# Designing a minibinder against an iron-sulfur cluster assembly accessory protein

The target, an iron-sulfur cluster assembly accessory protein from Gammaproteobacteria: MITLSPSAIEQIKKSQQGDNEGLALRLAAKMNADDNLEYGMGFDEARDDDAQTTIDGIRIVIGPDCVELLSGAHMDFVELEPGQFNFIFLNPNDPNYKPPTEDGALVPLP

The 75-residue starting binder: SREEARRRAKQQNPNIAEFFLWYFEERSRLSPADKAELRREFEAIVEAYLENPEEQAAETFERFFKLVAEFRRRQ

Folding the sequences together gives this model.
Amino acid sequence: MITLSPSAIEQIKKSQQGDNEGLALRLAAKMNADDNLEYGMGFDEARDDDAQTTIDGIRIVIGPDCVELLSGAHMDFVELEPGQFNFIFLNPNDPNYKPPTEDGALVPLP
Amino acid sequence: SREEARRRAKQQNPNIAEFFLWYFEERSRLSPADKAELRREFEAIVEAYLENPEEQAAETFERFFKLVAEFRRRQ
Repeated sequence: MITLSPSAIEQIKKSQQGDNEGLALRLAAKMNADDNLEYGMGFDEARDDDAQTTIDGIRIVIGPDCVELLSGAHMDFVELEPGQFNFIFLNPNDPNYKPPTEDGALVPLP
Repeated sequence: SREEARRRAKQQNPNIAEFFLWYFEERSRLSPADKAELRREFEAIVEAYLENPEEQAAETFERFFKLVAEFRRRQ
């Protein structure tokens, strides 16, 4: 299950107005040859083989090759400096991601 | 750290757009000339972002979304 932060939802709805009205938000991912996970995001038409979900009125489409890589991912839109906004992915499937721990360290199960 | 997160986000933004651009191109019916023009326009957006990321981050995503929409209409 993919989740979006409130700020990401707001920005996506704003960016969709006009030229991208009626389109879905496509999220994509691939594992590079160096075992780094890369992400893609943009507005697109849904395809027949997409996995689809809707979050607060945003239609999200994910190609079949990307579904497992994005499972449990969270997308945020953060303001690091005034006027500087960035999309980021917090994804447990990403080798470079360490999720927050509760009362200690998160220990992966075998 | 906040500075580490900022550097990571700055690196991720061009990659996120570039990977989507590749995804879009691979599935488009654009001519080779249109793909070359699309890539030139995208590279200009990235160059502007890298020169002043603090002042242009939000504009960079808007320019990217508009660029893709324009070329979607061409196919």

The site centres on target strands carrying Tyr39, Met41, Phe43 and Phe87, where Gly40 and Gly42 leave room for binder side chains. Charged residues line the rim. The binder approaches with helices 1 and 3.

All structures and outcomes here are predicted, and none comes from measurement. Each variant is compared with the parent, the best design so far, and its swaps are dropped unless stated otherwise. Residues belong to the binder unless marked as the target's.

## The helices over the target's strands

What happens with Phe61 to Ser, in helix 3? Predicted binding is far weaker. The parent's ring rests against target Phe87, and the variant has no reliable placement. A small polar side chain probably leaves a hole in this hydrophobic patch.

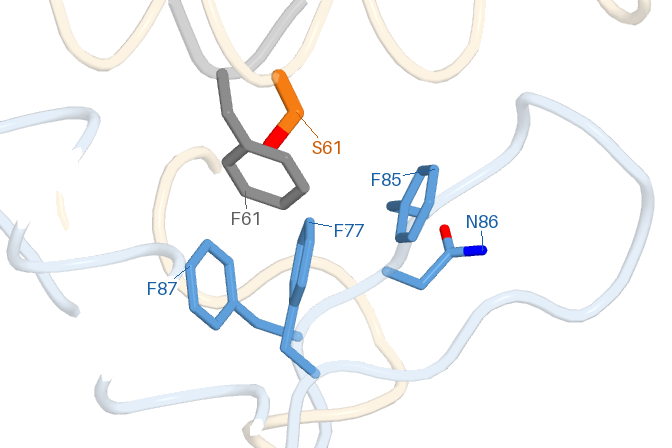
Phe61 to Ser on the parent's pose, with the old side chain gray, the new one orange and target residues, including Phe87, blue. Each close-up shows one of several predicted models, with close polar atoms joined by dashes; a bond that most other predictions lack is treated as absent in the text.

How does Ala57 to Ser, earlier in that helix, fare? The swap is predicted to be harmless, but no improvement. Alanine only grazes target Phe85, whereas serine meets it and hydrogen-bonds to its backbone. That bond may just repay the cost of taking a hydroxyl out of water.

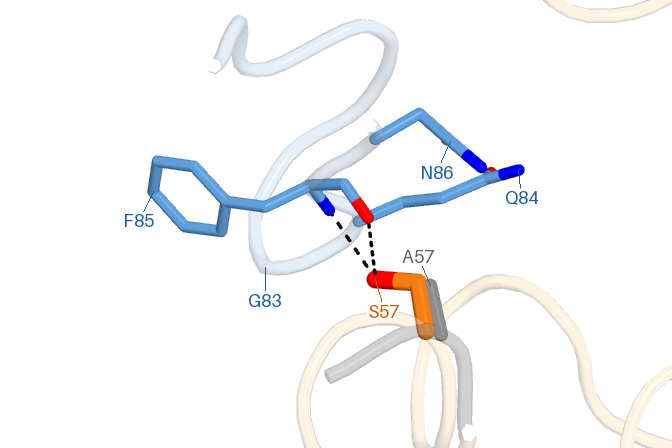
Ala57 to Ser beside target Gln84, Phe85 and Asn86.

What about Ile16 to Arg, in helix 1? The modelled interface deteriorates sharply. Isoleucine covers target Tyr39, Gly40, Met41 and Phe89. Arginine hydrogen-bonds to the target's Phe87 backbone but leaves its Gly40 and Met41, apparently a poor trade on this nonpolar surface.

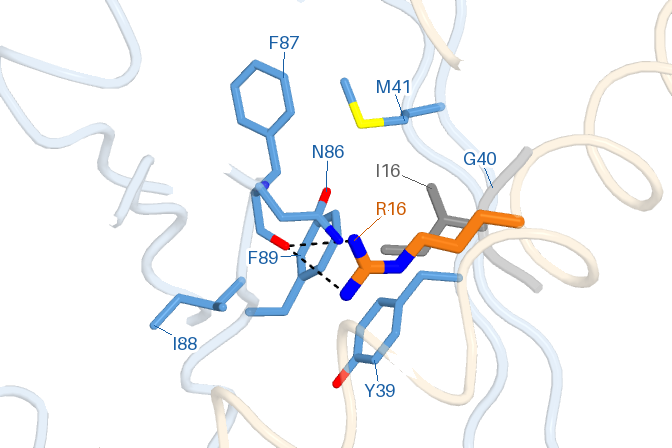
Ile16 to Arg near target Tyr39, Met41 and Phe87.

How do Phe20 to Tyr, Glu54 to Ala, Phe65 to Ile and Ala69 to Leu combine? The variant falls far behind in the prediction, with no dependable pose. In the parent, Phe20 (helix 1) and Phe65 (helix 3) both touch target Met41, while Glu54 and Ala69 meet target Gln84 and Asp19. Altering both rings may be costly, but no swap is isolated.

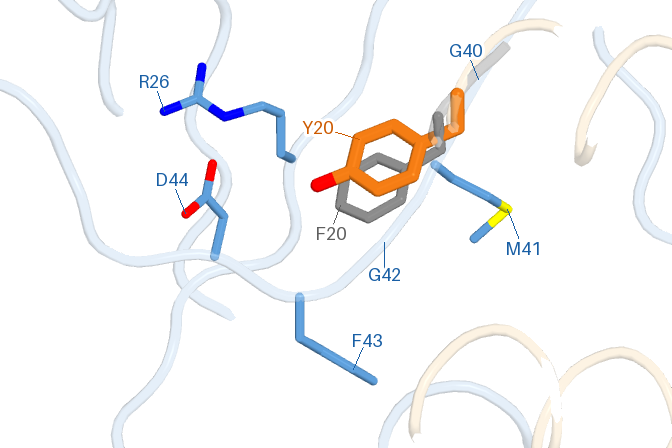
Phe20 to Tyr near target Arg26, Met41 and Gly42.

What does Phe65 to Val do alone? It underperforms in silico. Phenylalanine spans target Ser15, Met41 and Phe43, and valine keeps only the last. Reach seems to matter here as well as hydrophobicity.

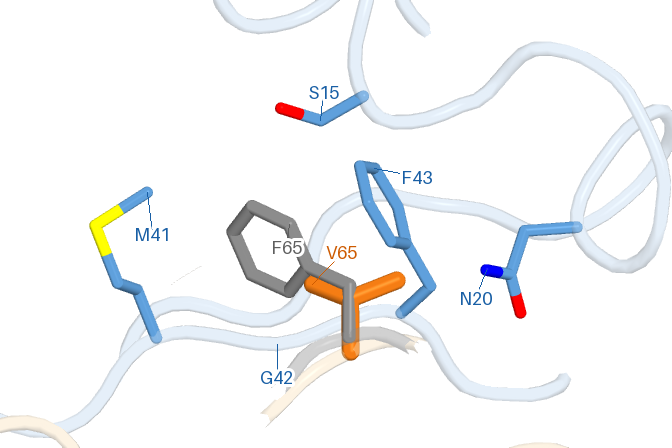
Phe65 to Val near target Ser15, Met41 and Phe43.

What follows from Ile16 to Gln, Phe19 to Leu, Ala57 to Ser and Ala69 to Arg? Predicted binding is much weaker. Gln16 loses target Gly40 and Met41, and Leu19 loses target Ala28. New hydrogen bonds to the target backbone at Phe87, Phe85 and Asp19 evidently fail to compensate. Gln16 echoes Arg16, though the blame cannot be assigned.

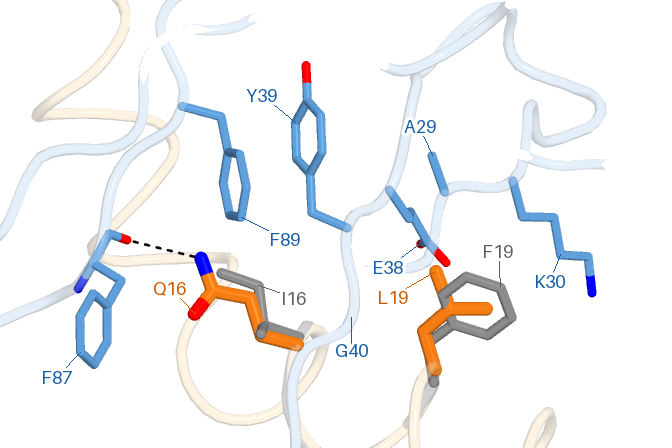
Phe19 to Leu and Ile16 to Gln around target Tyr39 and Gly40.

## Along helix 1

How does Arg2 to Thr, at the binder's tip, compare? It comes out ahead in the prediction and becomes the parent. Arginine touches target Leu80 and hydrogen-bonds to its backbone, while threonine makes no lasting contact. Elsewhere, target Met41 exchanges Phe65 for Phe61. These contacts do not clearly explain the gain.

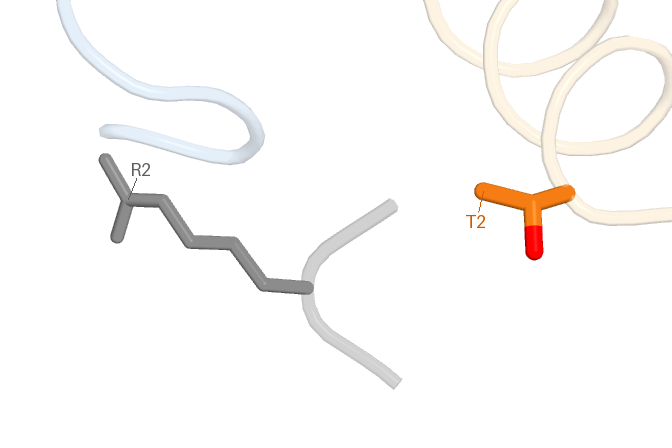
Arg2 to Thr, with the old binder laid onto the new pose.

What is the effect of Phe19 to Trp? The swap is predicted to be harmful. Both rings lie across target Ala28, Ala29, Lys30, Tyr39 and Gly40, but tryptophan loses target Glu38. Its extra bulk may fit this surface less well.

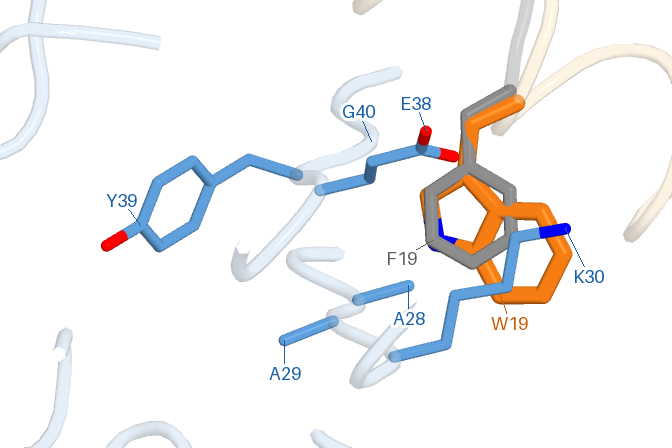
Phe19 to Trp over target Ala28, Lys30 and Tyr39.

And Arg27 to Glu, farther along the helix? Predicted binding is essentially unchanged. A like-charge pairing with target Arg47 becomes a salt bridge, but water may screen both interactions at this edge.

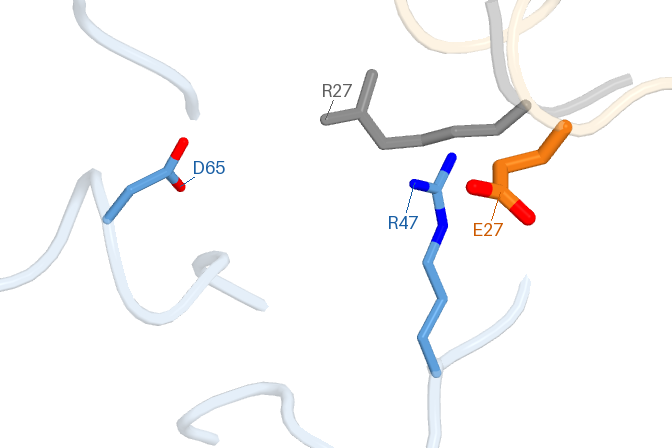
Arg27 to Glu near target Arg47 and Asp65.

## The central patch and its flanks

What comes of Glu54 to Pro, Gln56 to Met, Phe61 to Asp and Arg72 to Asp? The variant underperforms badly in silico and cannot be placed with confidence. The parent's Gln56 hydrogen-bonds to target Gly83, Phe61 touches target Met41 and Phe87, and Arg72 pairs with target Asp44. Aspartate plausibly suits neither the hydrophobic patch nor an acidic neighbour, although the loop swaps at 54 and 56 could contribute.

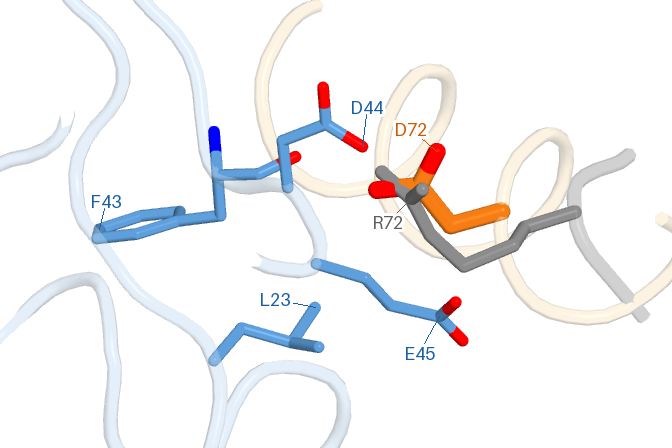
Arg72 to Asp on the parent's pose, near target Phe43 and Asp44.

Where does Ile16 to Ala lead? The modelled interface deteriorates. Alanine makes a backbone hydrogen bond with target Met41 but gives up isoleucine's nonpolar contacts. Together with arginine, this suggests a need for hydrophobic bulk.

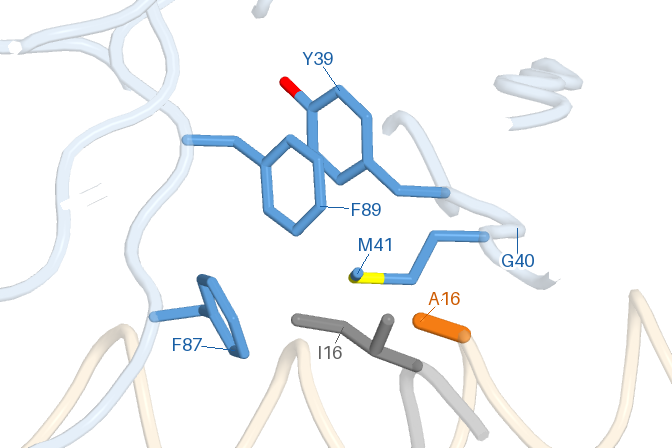
Ile16 to Ala near target Tyr39, Met41 and Phe89.

What about Lys10 to Thr, Phe20 to Val, Glu62 to Tyr and Arg72 to Tyr? Together they are predicted to be very harmful, and the pose becomes uncertain. Lys10 has little contact to lose. The other swaps remove the ring over target Gly42, the carboxylate bonded to target Ser15 and the charge paired with target Asp44. Any of these could matter.

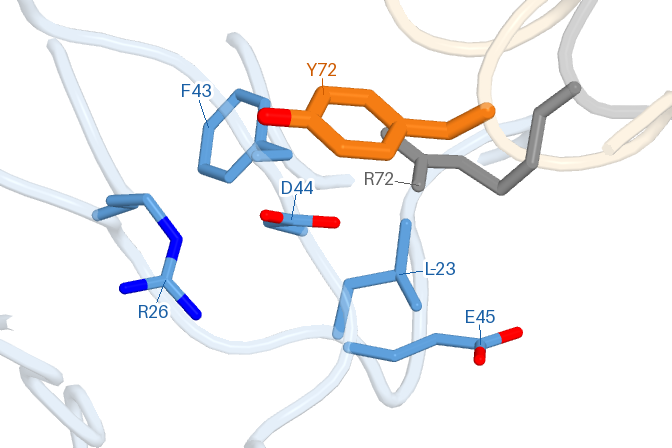
Arg72 to Tyr on the parent's pose, near target Leu23, Phe43 and Asp44.

How does Phe19 to Met fare? Predicted binding is far stronger, and this variant becomes the parent. Methionine keeps the ring's partners except target Glu38. Meanwhile, Lys10 reaches target Gln84, Asn13 hydrogen-bonds to target Phe85's backbone, and Ile16 meets target Phe87. Tryptophan touches the same residues as methionine, so the benefit may come from a flexible side chain letting the helix settle.

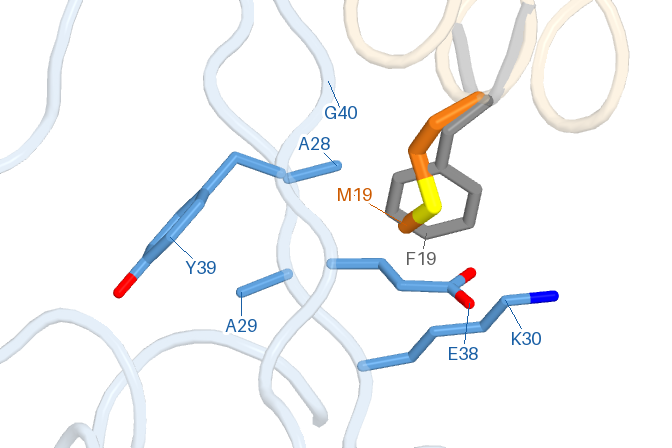
Phe19 to Met over target Ala28, Lys30 and Tyr39.

## The binder's loop and the helix faces

What does Glu55 to Met do in the loop before helix 3? It comes out far behind in the prediction. Glutamate has no stable target partner, and methionine merely brushes target Gln84. The loop gains hydrogen bonds while Lys10 and Asn13 lose their new contacts, suggesting an indirect effect on how helix 1 sits.

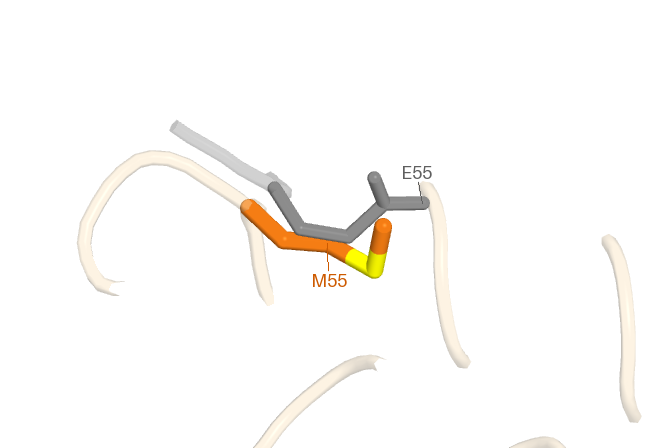
Glu55 to Met, with no target residue close enough to draw.

How do Arg6 to Lys, Met19 to Phe, Tyr23 to Glu and Glu62 to Gln perform together? The modelled interface improves, and all four are carried forward. Lys6 stays against target Glu81 but lacks arginine's hydrogen bond to target Pro82. Phe19 regains target Glu38, Glu23 gives up tyrosine's contact with target Arg26, and Gln62 still meets target Ser15.

These contacts offer no clear cause. Since methionine beats phenylalanine as a single swap, the other swaps may outweigh its reversal or change what position 19 prefers.

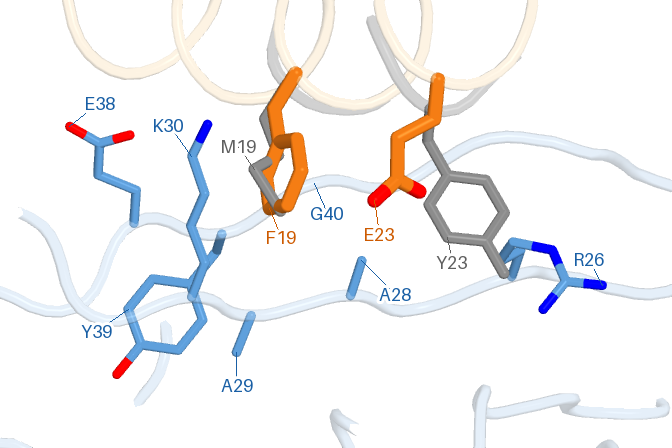
Met19 to Phe and Tyr23 to Glu near target Arg26, Ala28 and Tyr39.

What happens with Phe20 to Met? Predicted binding is much weaker. Methionine keeps target Arg26, Met41 and Gly42 and adds its Gly40, but loses its Phe43 and Asp44. Ile16 also leaves target Phe87. A broad, flat ring seems to suit this stretch of strand.

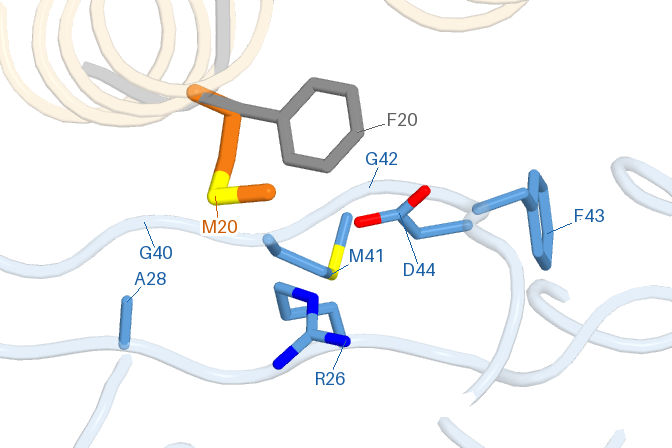
Phe20 to Met near target Arg26, Gly42 and Phe43.

## The whole interface

The best design carries Arg2 to Thr, Arg6 to Lys, Tyr23 to Glu and Glu62 to Gln, with Phe19 restored. It far outperforms the start in silico, and its interface is modelled with confidence.

Its sequence: STEEAKRRAKQQNPNIAEFFLWEFEERSRLSPADKAELRREFEAIVEAYLENPEEQAAETFQRFFKLVAEFRRRQ

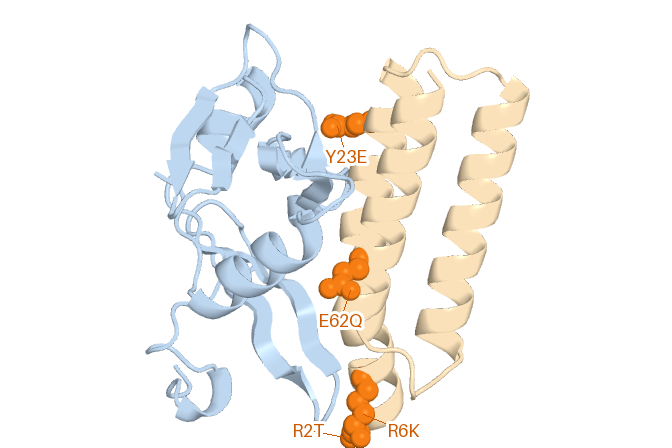
The final complex, with the target pale blue, the binder pale orange and side chains that differ from the start as orange spheres.

The predictions favor a hydrophobic face over the target's strands: isoleucine at 16 against target Tyr39 and Met41, and phenylalanines at 20, 61 and 65 against target Gly42, Phe87 and Phe43, respectively. Position 19 suits methionine or phenylalanine better than tryptophan.

Around that core, the best model keeps Asn13 hydrogen-bonded to the target backbone, and Arg72 and Arg73 paired with target Asp44 and Asp19. Positions 2, 6, 23, 27, 57 and 62 have some latitude.

The predictions argue against shrinking the core side chains, making them polar, or placing methionine at 20 or 55. An added hydrogen bond or salt bridge is not, by itself, enough to strengthen predicted binding.